# Nanobody mutations against an AsnC/Lrp ligand-binding domain

The target is a bacterial transcription regulator AsnC/Lrp ligand binding domain-containing protein.

Target: MVAAYVLIETVPGKNVKNVRGDILRIKGVKSAEYVTGPYDVVARIEAKDMTDITQIVAIKIQSIKGIAKTITLVVLT

Starting nanobody, numbered sequentially along the chain: EVQLVESGGGLVQPGGSLRLSCAASDYTSSFDSMGWYRQAPGKGREFVAAIFSNGFLDYADSVKGRFTISRDNSKNTVYLQMNSLRAEDTAVYYCAAEDAYDIDLEYWGQGTQVTVSS

All structures and outcomes here are computational predictions, not experimental measurements.

## F56V and Y101L

The first mutant replaced two aromatics, F56 in CDR2 and Y101 in CDR3. Neither had assignable contacts, as the starting design lacked a reliable pose.

It ranked better and became the reference. V56 rested against the target's helical L24 and R25. L101 packed against target M1, E46, A47 and K48, and formed a main-chain hydrogen bond with K48. Smaller aliphatic side chains may have fitted these surfaces more easily, though neither mutation was tested alone.

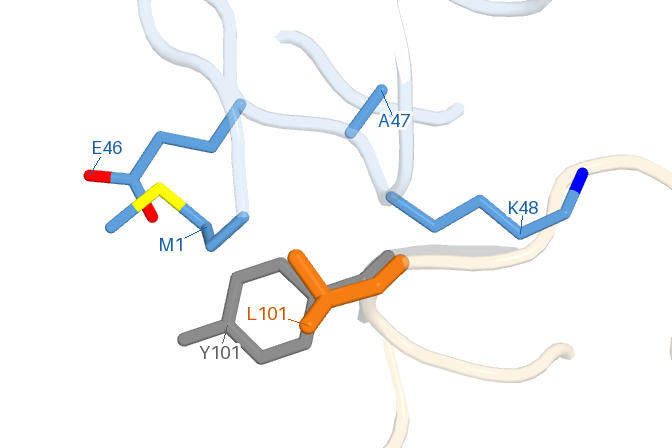
Y101L beside target M1, E46, A47 and K48, with the old side chain gray, the new one orange and target residues blue. Here and below, any dashes link polar atoms that lie close in one sampled model; the text goes by what most predictions agree on, which may be fewer bonds.

## F52Y and D104R

In CDR2, F52 lay against target R25. In CDR3, D104 sat near the like-charged target D52. This mutant added a hydroxyl to the first and reversed the charge of the second.

The predicted loss was large, and no dependable pose remained. Relieving the apparent repulsion was not enough, but either mutation could have been responsible.

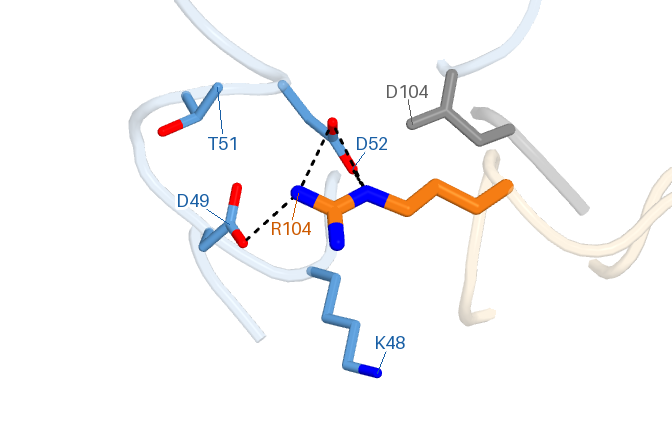
D104R with target K48, D49, T51 and D52.

## S53N and L101I

S53 in CDR2, which only grazed target K30, became asparagine. L101, seated against target M1 and E46 to K48, became isoleucine.

This pair ranked far worse, with no convincing placement on the target. Isoleucine branches closer to the backbone than leucine and might have fitted poorly, although the pairing left the cause open.

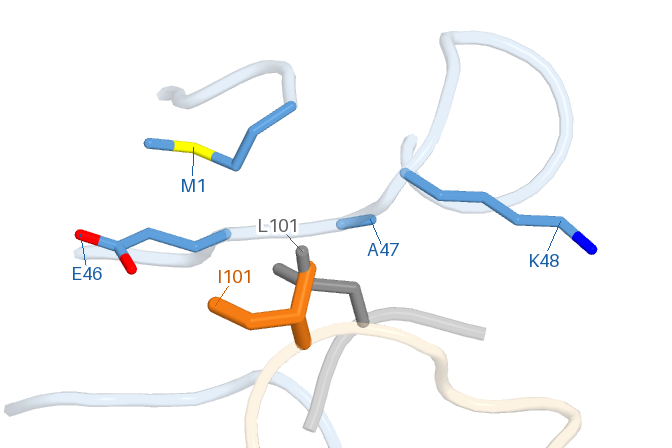
L101I with target M1, E46, A47 and K48.

## S53N and D104R

Two earlier mutations were combined, changing the serine at the edge of target K30 and the aspartate near target D52.

A large predicted loss followed, and the pose became uncertain. Each mutation had so far appeared only with a partner, so neither could be blamed.

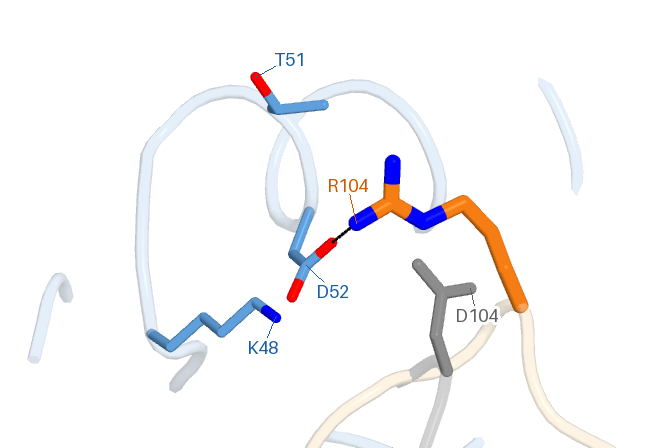
D104R with target K48, T51 and D52.

## D102R and I103L

Both mutations fell in CDR3. D102 packed and formed a salt bridge with target K48, near target D52. I103 lay against target K27 and the helical D52, Q55 and I56. Both binder residues hydrogen-bonded to K27 through their backbones.

The mutant ranked far below the reference and had no reliable pose. Arginine would have replaced attraction to K48 with repulsion, and leucine may have disturbed the packing; their effects were not separated.

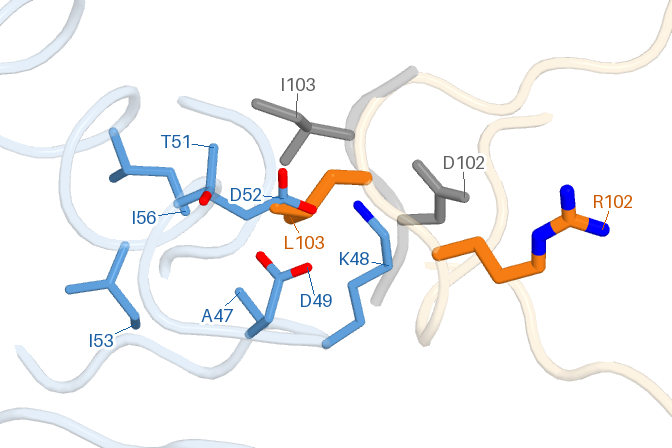
I103L and D102R laid onto the earlier design's pose, with target A47, K48, D49, T51, D52, I53 and I56.

## D104R

Here the aspartate near target D52 became arginine with no accompanying change.

On its own it produced a large predicted loss and left the binder without a credible pose. The contacts did not explain why. This mutation could, however, have accounted for both earlier results that included it.

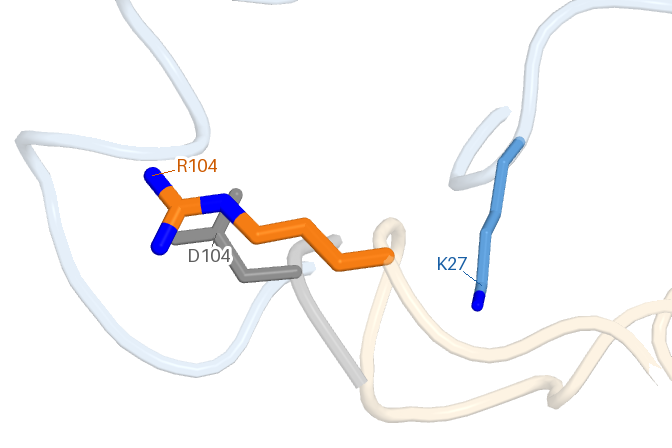
D104R with target K27.

## F52Y and L101T

F52, against target R25, again became tyrosine. L101, against target M1 and E46 to K48, became the smaller, polar threonine.

The combination ranked far worse and could not be placed reliably. Threonine probably offered too little nonpolar surface to replace leucine, while tyrosine's part remained unknown.

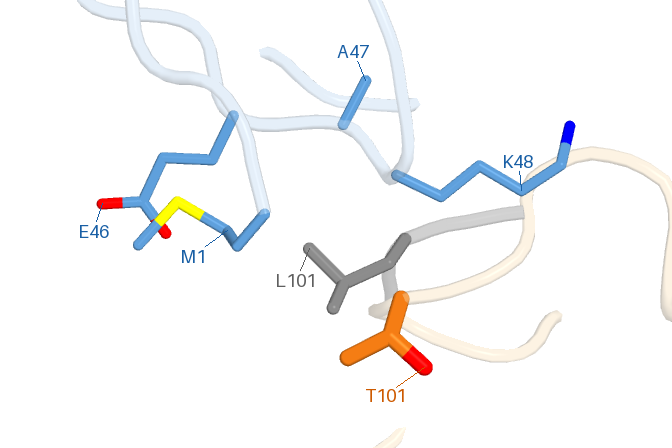
L101T laid onto the earlier design's pose, with target M1, E46, A47 and K48.

## L57V and D99E

L57 in CDR2 only brushed target R25, and D99 in CDR3 had similarly faint contact with target K27. One was shortened and the other lengthened.

These conservative changes brought a large predicted loss, with no trustworthy pose. Such slight contacts offered no explanation; an effect on loop shape was possible.

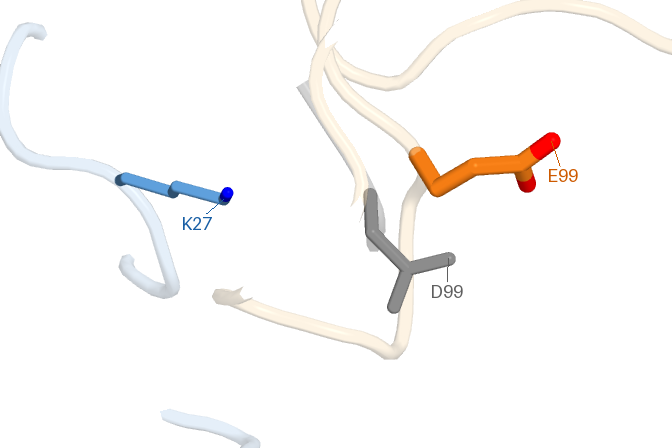
D99E with target K27.

## S53N and N54G

S53 scarcely reached target K30. Its CDR2 neighbour N54 hydrogen-bonded to the backbone of target L24 and V29 and packed against L24 and K30.

The predicted gain was large, and both mutations entered the reference. N53 now bonded to the V29 backbone, while G54 lightly touched target R20 and L24. Some contacts went: binder D32's packing on K27, L101's packing on K48 and D102's backbone bond to K27. Glycine may have given the loop freedom to present asparagine one position earlier, but the gain belonged to the pair.

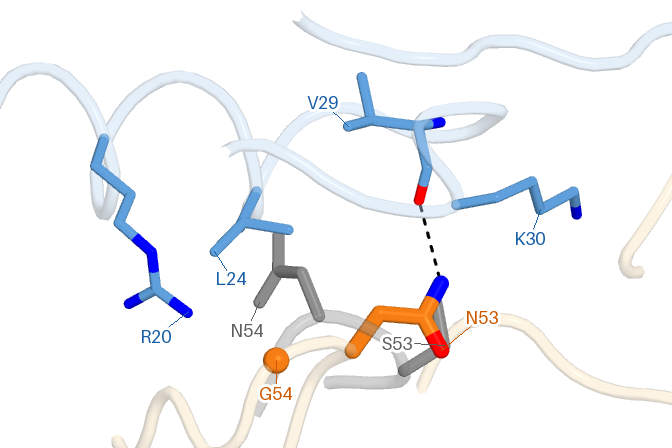
N54G and S53N, with the old binder laid onto the new pose, beside target R20, L24, V29 and K30.

## L101I and D104R

In the new reference, L101 touched target M1, E46 and A47 and kept its main-chain bond with K48. D104 remained near target D52.

Changing both ranked far worse. I101 touched only M1. R104 formed a salt bridge with D52 but also approached the positive K48. Binder D58 lost its packing and salt bridge with target R25, and D102 its packing on K48. The new ion pair apparently could not offset these disruptions.

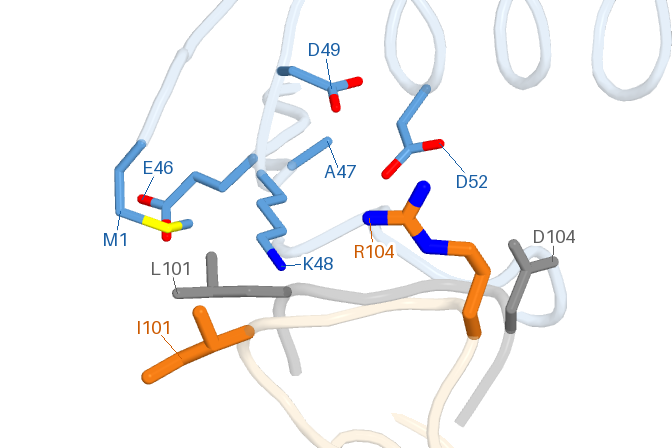
L101I and D104R with target M1, E46, A47, K48, D49 and D52.

## D32N and F52L

D32 in CDR1 formed a salt bridge with K30, on a target strand, and hydrogen-bonded to the target's G28 backbone. F52 lay against target R25.

The result was a large predicted loss with no settled pose. Asparagine removed the charge facing K30, and leucine removed a flat ring suited to packing against arginine. Either could have mattered.

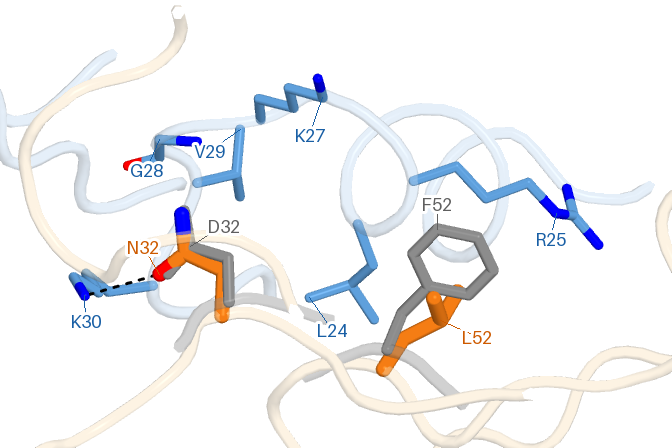
D32N and F52L with target L24, R25, K27, G28, V29 and K30.

## L101T

This mutant changed only the leucine that packed against target M1, E46 and A47 and bonded with the K48 backbone.

It ranked far worse, leaving no reliable pose. Threonine was therefore sufficient for a loss, probably because its short, polar side chain could not cover the same patch.

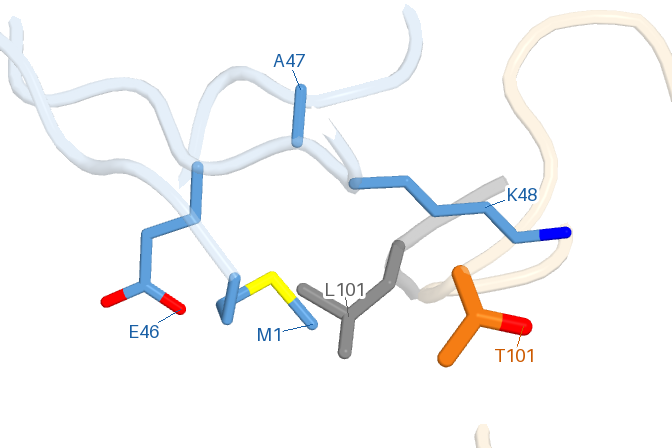
L101T with target M1, E46, A47 and K48.

## D102T

D102, which packed and paired with target K48 while lying near the acidic target D52, became neutral threonine.

A large predicted loss resulted, and the placement became uncertain. Together with the earlier mutant containing D102R, this suggested that attraction to K48 outweighed any repulsion from D52.

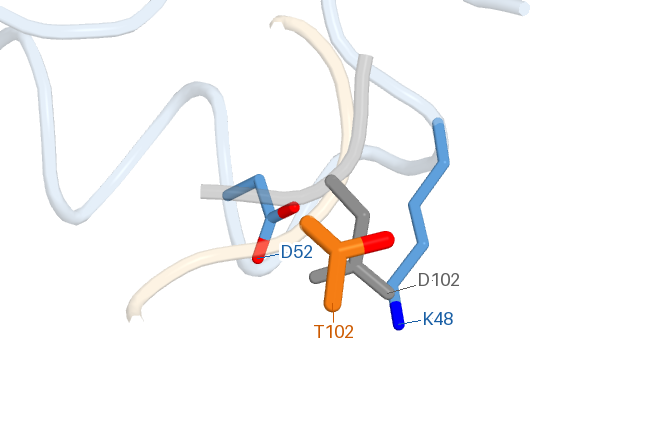
D102T laid onto the earlier design's pose, with target K48 and D52.

## D58Q and L101M

D58 in CDR2 packed against target R25 and formed a salt bridge with it. It became glutamine, while L101, against target M1, E46 and A47, became methionine.

The mutant fell far below the reference and lacked a credible pose. Glutamine could not supply the charge, and flexible methionine may have fitted less snugly than leucine. Their shares were unresolved.

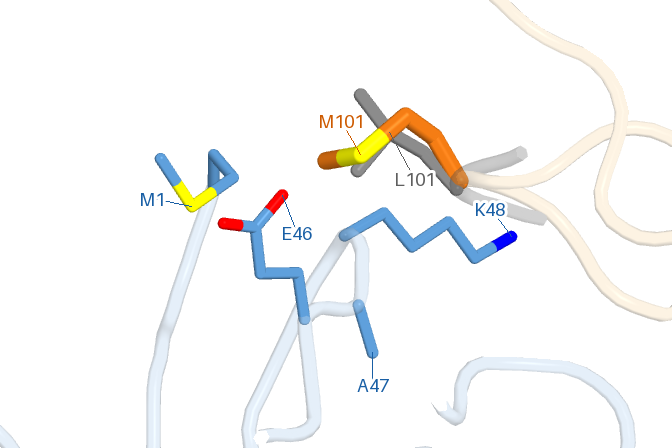
L101M laid onto the earlier design's pose, with target M1, E46, A47 and K48.

## F52Y

The phenylalanine against target R25 became tyrosine, this time alone.

It ranked better and was carried into the reference. Y52 still packed against R25, with no new contact to explain the gain. The earlier losses involving F52Y probably came from its partners, D104R and L101T, which each ranked far worse alone, although the CDR2 background had also changed.

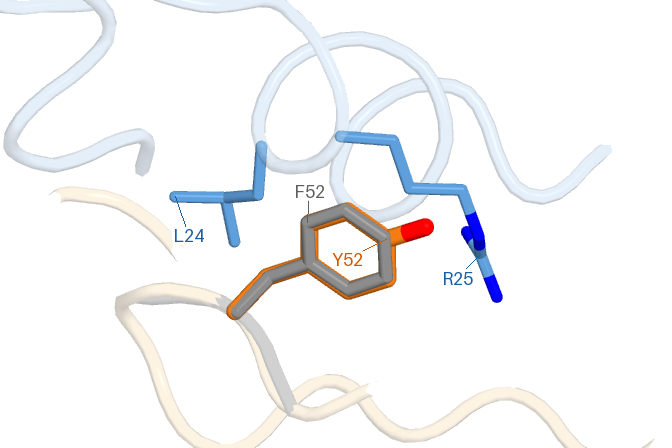
F52Y with target L24 and R25.

## L101V

Valine shortened the side chain against target M1, E46 and A47 while keeping it nonpolar.

This was a predicted loss. V101 touched only M1 and lacked the main-chain bond with K48. Binder I103 lost its backbone bond to target K27 and its packing on Q55, though D32 gained packing on K30. Leucine's reach and shape seemed to help seat the neighbouring part of CDR3.

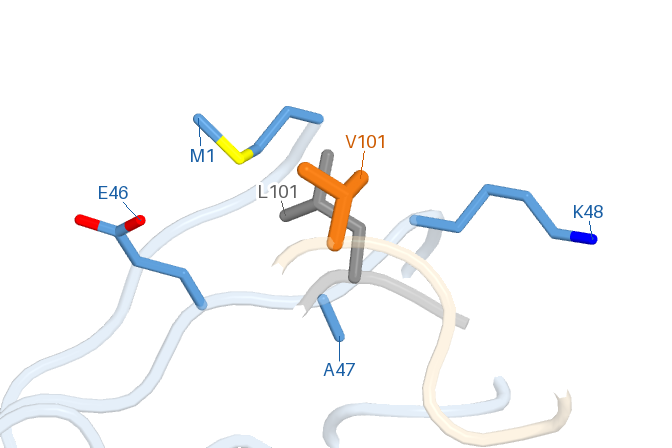
L101V with target M1, E46, A47 and K48.

## D58S and L101M

D58, the salt-bridge partner of target R25, became serine. L101, against target M1, E46 and A47, again became methionine.

The pair ranked far worse. S58 made only a hydrogen bond to R25, and M101 touched only M1. The interface shifted: binder V56 reached target G21, L57's backbone bonded to R25, D104 paired with K48, and D102 moved away from D52. Meanwhile G54 lost a backbone bond to target R20, and I103 left Q55. The new contacts apparently did not compensate, though neither mutation was isolated.

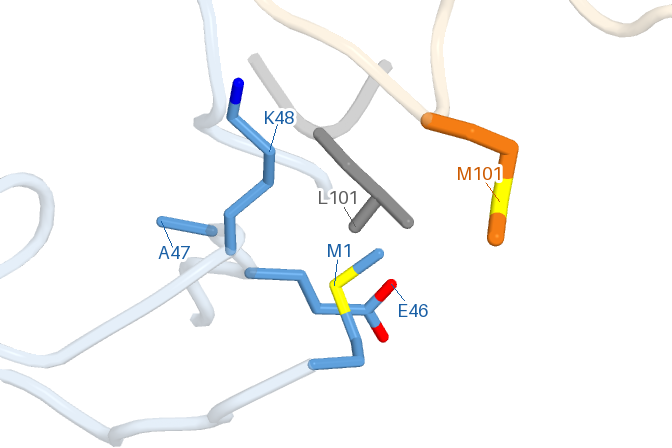
L101M with target M1, E46, A47 and K48.

## The resulting design and what the target favors

The best design carried F52Y, S53N, N54G, F56V and Y101L. It ranked far better than the start, with a moderately confident predicted interface.

Final nanobody: EVQLVESGGGLVQPGGSLRLSCAASDYTSSFDSMGWYRQAPGKGREFVAAIYNGGVLDYADSVKGRFTISRDNSKNTVYLQMNSLRAEDTAVYYCAAEDALDIDLEYWGQGTQVTVSS

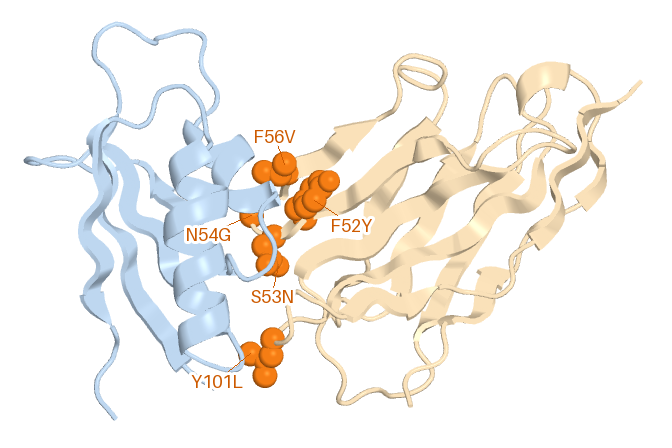
The whole final complex, with the target pale blue, the binder pale orange and side chains that differ from the start as orange spheres.

In CDR3, the predictions favored leucine at 101, covering target M1, E46 and A47 while bonding to the K48 backbone. Valine and threonine each ranked worse alone, and isoleucine and methionine appeared only in losing pairs. Beside it, I103 supplied nonpolar packing against target K27, D52, Q55 and I56.

In CDR2, they favored tyrosine at 52 against target R25 and a compact valine at 56 against L24 and R25. N53 and G54 were favored together, with N53 bonding to the target's V29 backbone and G54's backbone to R20.

The target's basic residues were best met by aspartates: binder D32 with K30, D58 with R25 and D102 with K48. The evidence was most direct for D102, since the others were changed only in pairs. The predictions argued against removing these charges, against reshaping L101, and against arginine at 104, even though target D52 seemed to invite it.